Target, a Bacillus group-specific protein: MSPYSKITVSSGKTYMTPFDLQHLIEKMMSGNNGKICDEFIQIVTIDTETGEEKQVVLNPQQIVVMEEAKFKRTPHVPAVFKYENQ

Starting binder, a nanobody (VHH): QVQLQESGGGLVQAGGSLRLSCAASGSTFRNYEMGWYRQAPGKQRELLASILSSGFTNYADSVKDRFTISRDNAKNTVYLQINSLKPEDTAVYYCNSVRIRGGDTLEEYWGQGTQVTVSS

Computed backbone of the complex, before any changes:
Amino acid sequence: MSPYSKITVSSGKTYMTPFDLQHLIEKMMSGNNGKICDEFIQIVTIDTETGEEKQVVLNPQQIVVMEEAKFKRTPHVPAVFKYENQ
Amino acid sequence: QVQLQESGGGLVQAGGSLRLSCAASGSTFRNYEMGWYRQAPGKQRELLASILSSGFTNYADSVKDRFTISRDNAKNTVYLQINSLKPEDTAVYYCNSVRIRGGDTLEEYWGQGTQVTVSS
């Protein structure tokens, strides 16, 4: 699962946040029996072009979509090297 | 390229504490989000805590009262303090580092994991 999610609010504005989708859903529900929290929640957002991090106070009742943020992945460490000549 | 090495796991009695460390080498880590995850047998890997390069932190609700993430950018090390340990905290604990490149590419590295075993 991607470590980031995208939130779209009723105005059409989107936010990228460093929560995987499952964790984001849990945060926005706050154990509220599958219902969106009715209090404002502070989250961190990330600008994907610059890497700039900002805090945003969000009304969860204005969320239209929460979705997994999709990224290309770069290979970096093959798992097979752990078992071979290590 | 980046290598991550966890340490500090072991056997501990319920109610005890451990401090996990994740040392990074290869690249400067102050530009990466660092995270701690765990995976118990038969369960999916779950996020516990993350810390952004700016120092903002994020915790899973299940552990927010007992776990604390911190980073020391001078030592390229991330810590997870785990307190009031319960047998259900028994798992392999993993460190990761994450950065978005070019707006669309995820650069992600994982450590090998460290075992935490909590006895009753």
């Amino acid at each position: 699962m991607s470590p980031y999610s995208k939130i779209t609010v009723s105005s059409g504005k989107t936010y990228m946040t460093p929560f995987d989708l499952q964790h984001l859903i849990e945060k926005m529900m706050s154990g509220n029996n599958g219902k969106i929290c009715d209090e404002f929640i502070q989250i961190v957002t990330i600008d994907t072009e610059t890497g700039e991090e900002k805090q945003v106070v969000l009304n969860p009742q204005q969320i239209v979509v929460m979705e997994e943020a999709k990224f290309k992945r770069t290979p970096h460490v093959p798992a097979v090297f752990k078992y071979e000549n290590q | 390229q980046v290598q991550l090495q966890e340490s500090g796991g072991g056997l501990v009695q319920a109610g005890g504490s451990l401090r996990l460390s994740c040392a990074a080498s290869g690249s400067t880590f102050r530009n990466y989000e660092m995270g701690w995850y765990r995976q118990a047998p038969g369960k999916q890997r779950e996020l516990l805590a993350s810390i952004l390069s700016s120092g903002f932190t994020n915790y899973a609700d299940s552990v927010k009262d007992r776990f604390t993430i911190s980073r020391d950018n001078a030592k390229n090390t991330v810590y997870l303090q785990i307190n009031s340990l319960k047998p259900e905290d028994t798992a392999v604990y993993y460190c990761n580092s994450v950065r978005i490149r070019g707006g669309d590419t995820l650069e992600e590295y994982w450590g090998q994991g460290t075992q935490v075993t909590v006895s009753s």

Residues are numbered sequentially along each chain, not by an antibody scheme. The starting binder uses CDR2 to cover target Pro18, Val44, Ile46 and Glu53. Its CDR3 lies against target Pro3, Tyr4 and Phe71 and forms backbone hydrogen bonds with Thr48 and Lys72. All structures and effects on binding are computed, and none has been tested experimentally. Each round is compared with the reference, the best design up to that point.

In round 1, with N31L/L52T/I100P introduced, predicted affinity falls sharply. Binder Asn31 has no steady contact to lose, but Leu52 packs against target Pro18, Val44, Ile46 and Glu53, and Ile100 against Tyr4, Thr48 and Phe71. The variant yields no reliable pose, leaving the cause unresolved.

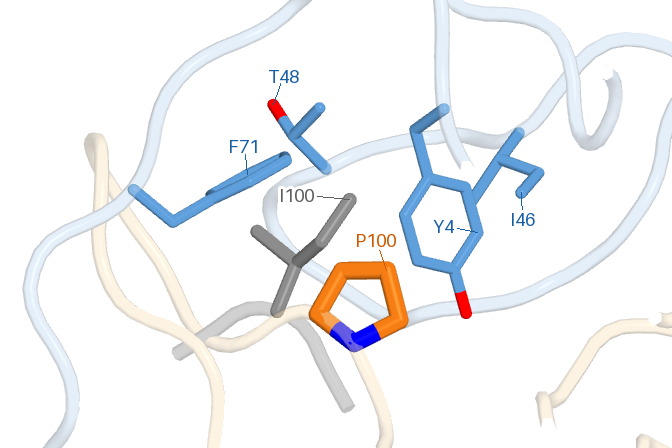
I100P near target Tyr4, Ile46, Thr48 and Phe71, with the old side chain gray, the new one orange and target residues blue. Only one of the repeated predictions is pictured each time, with dashes for its possible hydrogen bonds; a bond that most other predictions lack is treated as absent in the text.

In round 2, the L52T/F56I/G102P variant is predicted to bind more favorably and becomes the reference. Binder Thr52 trades leucine's packing for a hydrogen bond to target Glu53, while Ile56 gives up phenylalanine's contacts and only grazes Pro18. Binder Pro102 packs against target Thr48 and Glu49, where glycine made no steady contact, and may also stiffen CDR3. The pose shifts, bringing binder Glu33 onto target Met1 and Ser2.

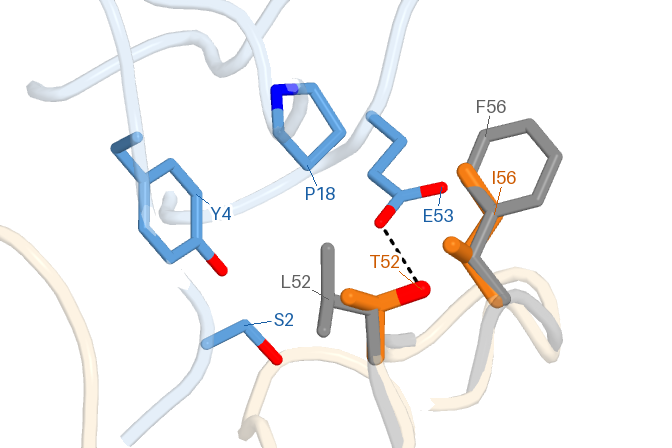
L52T/F56I with target Ser2, Tyr4, Pro18 and Glu53, the old binder superposed on the new pose.

Round 3 tests S50T/S53H/D104W, and predicted affinity is greatly decreased. In the reference, binder Ser50 and Ser53 hydrogen-bond to target Ser2 and Glu53, respectively, and Asp104 forms a salt bridge with Lys6. Tryptophan cannot supply that charge and all three replacements add bulk, but no dependable pose shows which matters.

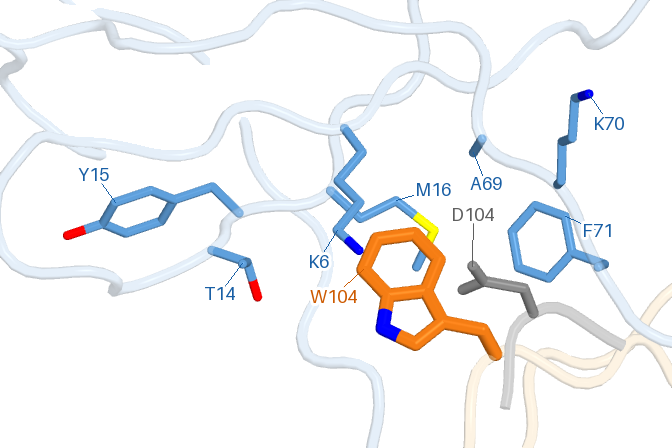
D104W near target Lys6, Met16, Lys70 and Phe71.

In round 4, E33L/V98S/I100P raises predicted affinity and is carried forward. As the pose shifts, binder Leu33 replaces glutamate's hydrogen bonds with packing on target Pro3 and Tyr4. Binder Ser98 hydrogen-bonds to target Tyr4, whereas valine packed on Met1. Binder Pro100 keeps isoleucine's contacts with target Tyr4 and Phe71 and adds Met16 and Ile46, suggesting that its compact ring suits this hydrophobic patch. Its different showing in round 1 presumably reflects the accompanying residues.

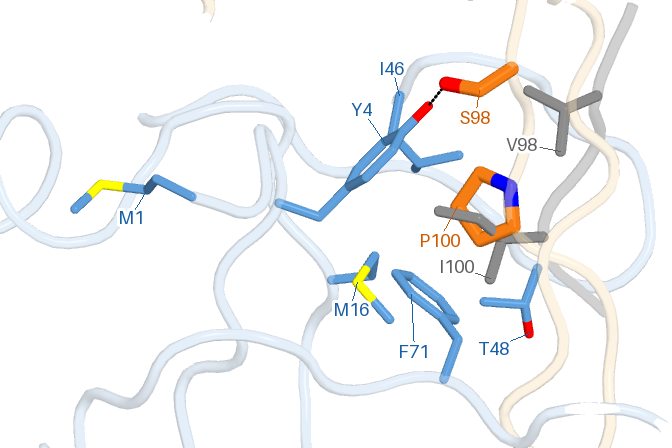
I100P and V98S with target Met1, Tyr4, Met16, Ile46 and Phe71.

In round 5, the N31L/R101L/T105I variant is expected to bind about as favorably as the reference, which is retained. Binder Leu31 rests on target Gly51 as asparagine did, while positions 101 and 105 still only brush the target. Binder Pro100 gains contact with target Thr48, but Arg99 loses its hydrogen bond to the Thr50 backbone, possibly an even trade.

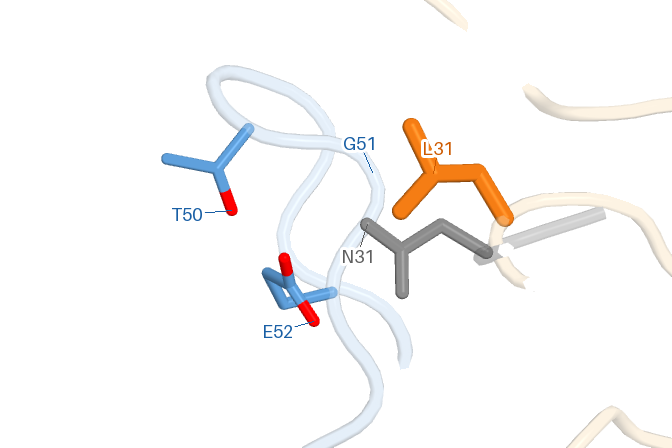
N31L beside target Thr50, Gly51 and Glu52.

Round 6 brings R30L/S98R/R99N, with predicted affinity far below the reference. Binder Arg30 has no steady contact at this stage, whereas Ser98 hydrogen-bonds to target Tyr4 and Arg99 to the Thr50 backbone. Arginine may be too large for position 98, although the variant gives no trustworthy pose to confirm this.

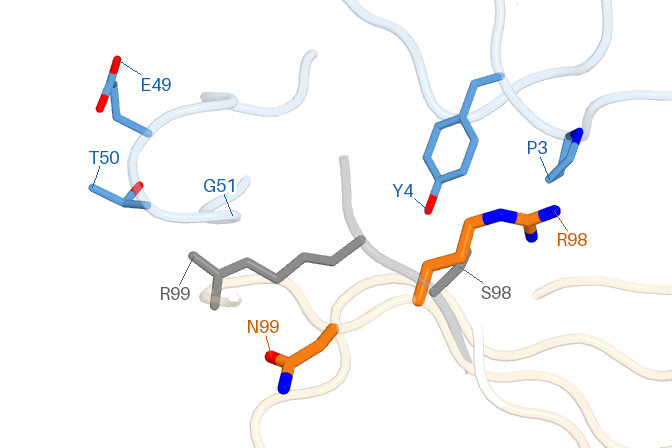
S98R/R99N near target Pro3, Tyr4 and Thr50, the variant superposed on the earlier pose.

With T52H/S54N/P102N introduced in round 7, computed affinity drops steeply. Binder His52 preserves threonine's contacts, but Asn54 packs on target Val44 and loses serine's hydrogen bonds to Glu53. Binder Asn102 exchanges proline's packing for a backbone bond to target Thr48. In the shifted pose, binder Ser53 also loses its backbone bond to target Glu53, so weaker anchoring of CDR2 is a plausible cause.

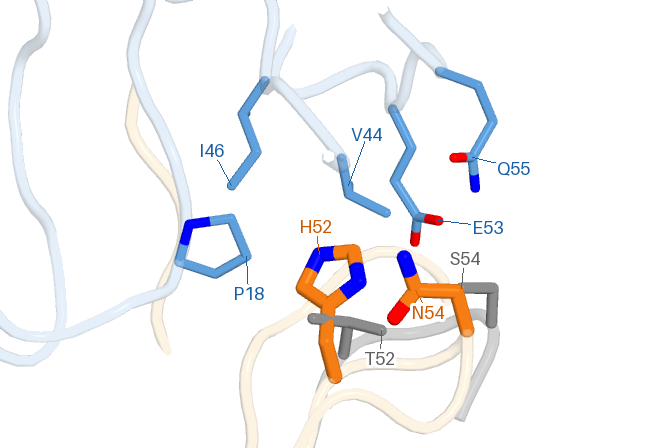
T52H/S54N with target Pro18, Val44, Ile46 and Glu53.

In round 8, the R30F/R99S/P100R variant is predicted to bind much less favorably, and its pose is uncertain. Binder position 30 has no steady contact to lose, but the other substitutions remove the arginine that reaches target Thr50 and the proline seated among Tyr4, Met16, Ile46 and Phe71. A long, charged side chain probably suits that patch poorly.

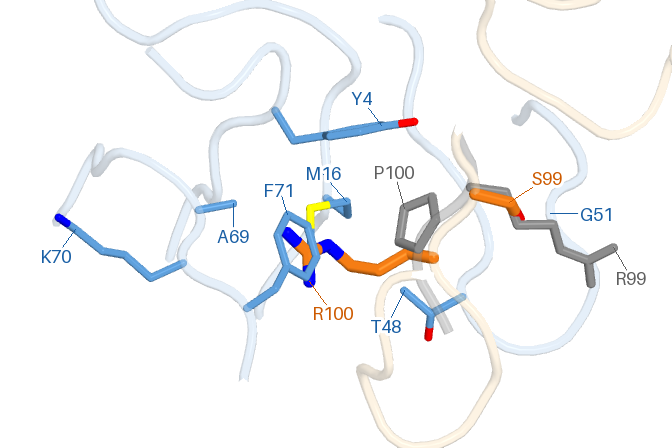
P100R/R99S near target Tyr4, Met16, Thr48 and Phe71, the variant superposed on the earlier pose.

Round 9 tests S53D/T105A/L106D, and predicted affinity is again greatly decreased. Binder Asp53 keeps a backbone bond to target Glu53 but brings two negative charges together. Binder Ala105 loses threonine's marginal contacts, and Asp106 retains target Phe71 but loses Tyr4. The pose shifts, and the backbone bond to target Lys72 from binder Asp104 gives way to a bond from Asp106. Repulsion and lost hydrophobic packing may both contribute.

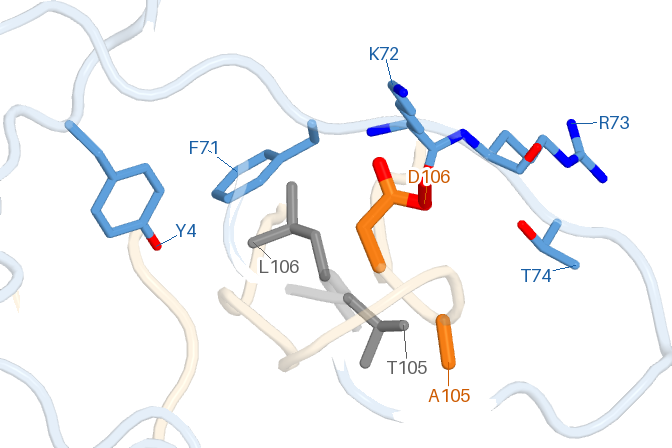
L106D/T105A with target Tyr4, Phe71, Lys72 and Thr74.

In round 10, L33P/S53A/I56T lowers predicted affinity. Binder Pro33 still packs on target Pro3 and Tyr4, but Ala53 has neither of serine's bonds to Glu53. Binder Thr56 leaves target Phe19 and Val44 to hydrogen-bond with Asp20 and His23. The binder adopts a different pose, so these changes need not be local effects of the side chains.

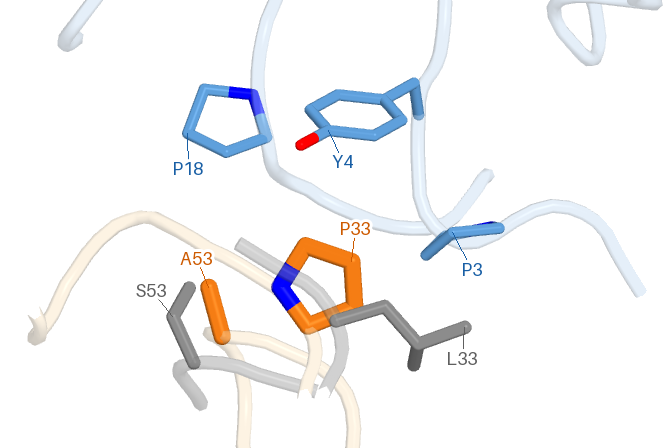
L33P/S53A with target Pro3, Tyr4 and Pro18, the old binder superposed on the new pose.

In round 11, the N31L/S53G/T105I variant is predicted to bind more favorably and becomes the reference. Binder Leu31 extends its packing from target Gly51 to Glu52, and Ile105 now packs against Lys72. Binder Gly53 gives up the side-chain bond to target Glu53 but keeps the backbone bond. Round 5 shares N31L/T105I without a gain, which points to Gly53, the retention of Arg101, or both. Glycine may let CDR2 settle more closely.

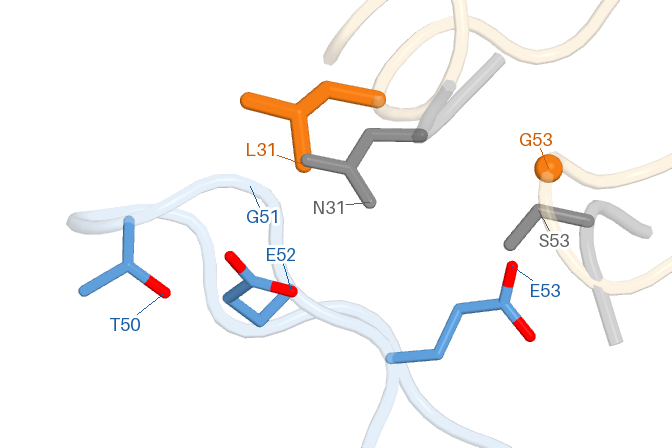
N31L/S53G with target Thr50, Gly51, Glu52 and Glu53.

Round 12 brings L31Y/R99I/D104E, with predicted affinity decreased. Binder Tyr31 only skims target Gly51, and Ile99 packs there in place of arginine's bond to Thr50. Binder Glu104 keeps the backbone bond to target Lys72 but loses the Lys6 salt bridge, suggesting that length matters as well as charge. A salt bridge from binder Arg30 to target Glu52 also disappears.

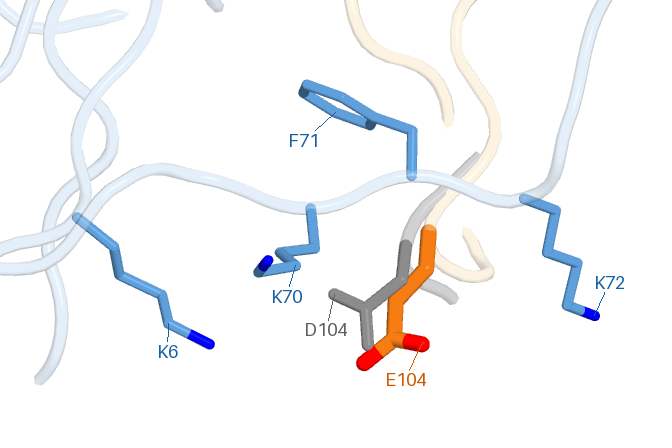
D104E with target Lys6, Lys70, Phe71 and Lys72.

With R30T/T52R/N58D introduced in round 13, computed affinity falls. Binder Thr30 cannot maintain the salt bridge to target Glu52, and Asp58 loses asparagine's hydrogen bonds to Asp20 and His23, perhaps repelled by Asp20. Binder Arg52 pairs with target Asp20 instead of Glu53. The pose shifts and CDR2 loses its backbone bonds to target Glu53, which the new salt bridge apparently does not offset.

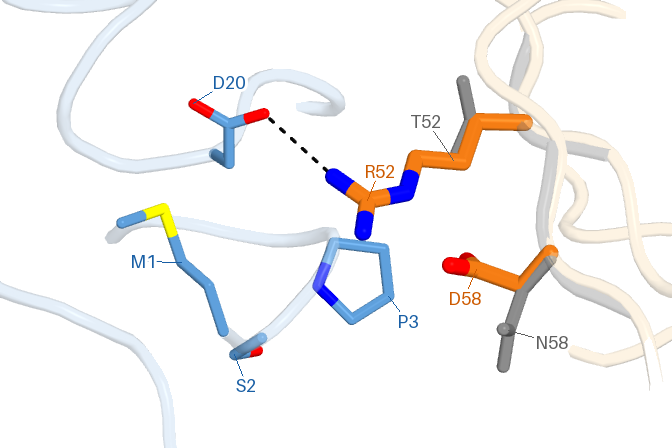
T52R/N58D with target Met1, Ser2, Pro3 and Asp20, the old binder superposed on the new pose.

In round 14, the G53N/N58H/L106F variant is expected to bind far less favorably. Binder Asn53 retains the backbone bond to target Glu53, and Phe106 adds Pro3 and Arg73 to leucine's contacts. Binder His58 packs on target Phe19 and His23 but loses the hydrogen bonds to Asp20 and His23. Binder Leu31 also leaves target Glu52. These losses may outweigh the added packing, though they do not clearly explain so large a drop.

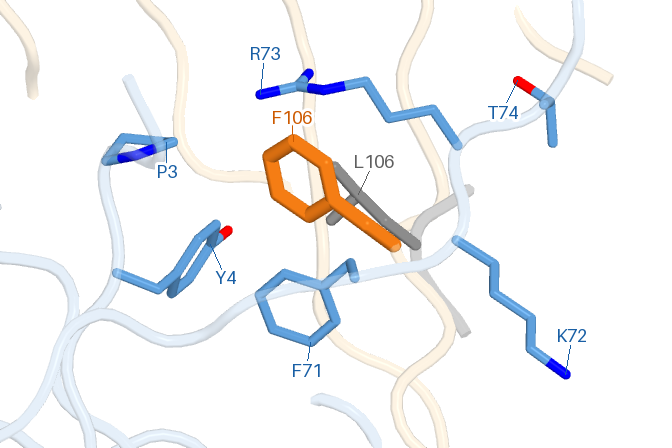
L106F with target Pro3, Tyr4, Phe71 and Arg73.

Round 15 tests G53S/P102L/L106I, and predicted affinity is below the reference. Binder Ser53 regains its side-chain bond to target Glu53, while Leu102 and Ile106 touch the same residues as their predecessors. The contacts do not explain the decline; altered loop geometry is one possibility.

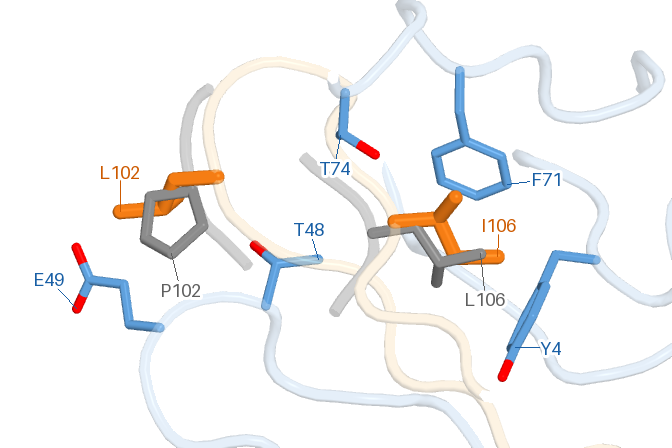
L106I/P102L with target Tyr4, Thr48, Glu49 and Phe71.

In round 16, L33P/R99Y/L106F sharply lowers predicted affinity. The substitutions replace both binder leucines that flank target Tyr4, along with the arginine bonded to the Thr50 backbone. No reliable pose emerges, so their effects cannot be separated.

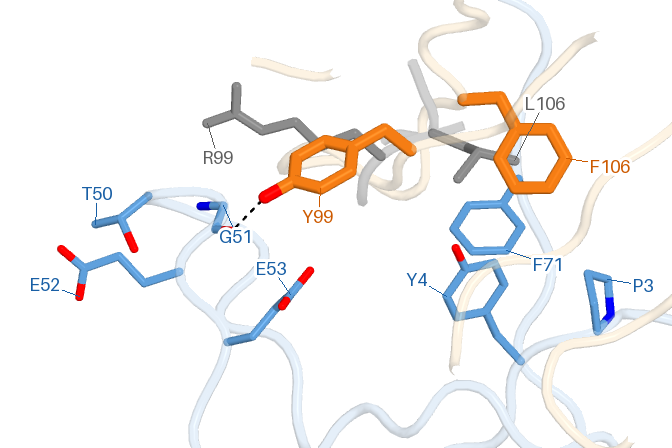
L106F/R99Y near target Tyr4, Thr50, Gly51 and Phe71.

The best design is that of round 11, which carries N31L/E33L/L52T/S53G/F56I/V98S/I100P/G102P/T105I. It has a confidently modeled interface and is predicted to bind far more favorably than the starting binder.

Final sequence: QVQLQESGGGLVQAGGSLRLSCAASGSTFRLYLMGWYRQAPGKQRELLASITGSGITNYADSVKDRFTISRDNAKNTVYLQINSLKPEDTAVYYCNSSRPRPGDILEEYWGQGTQVTVSS

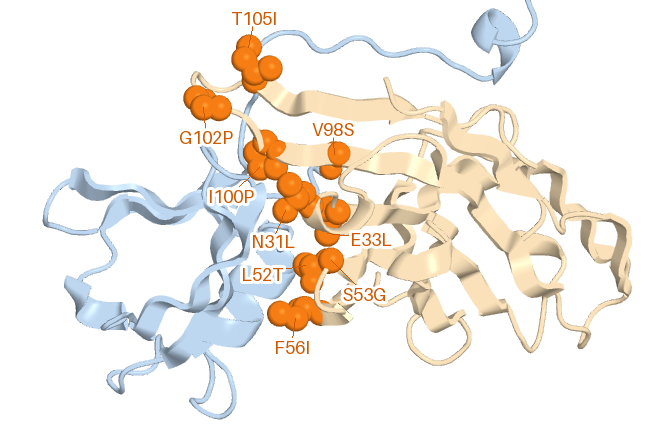
The final complex, with the target pale blue, the binder pale orange and side chains that differ from the start as orange spheres.

Because substitutions are always made in groups, the preferences of individual positions remain inferences. Around target Tyr4, Met16, Ile46 and Phe71, the predictions favor compact nonpolar side chains, namely binder Leu33, Pro100 and Leu106, with a small hydrogen-bonding Ser98. At target Glu53 they favor small CDR2 residues, Thr52, Gly53 and Ser54, that preserve hydrogen bonding. Binder Leu31, Ile56, Pro102 and Ile105 supply further packing. The favored polar pairings are binder Arg30 with target Glu52, Asn58 with Asp20 and His23, Arg99 with the Thr50 backbone, and Asp104 with Lys6 and the Lys72 backbone.

The predictions disfavor designs that place acids beside target Glu53 or Asp20, put charges at binder positions 98, 100 or 106, enlarge positions 52 to 54, or replace Arg99 or Asp104. An added contact is not enough in these models if the variant also disturbs the bonds that hold the loops against the target.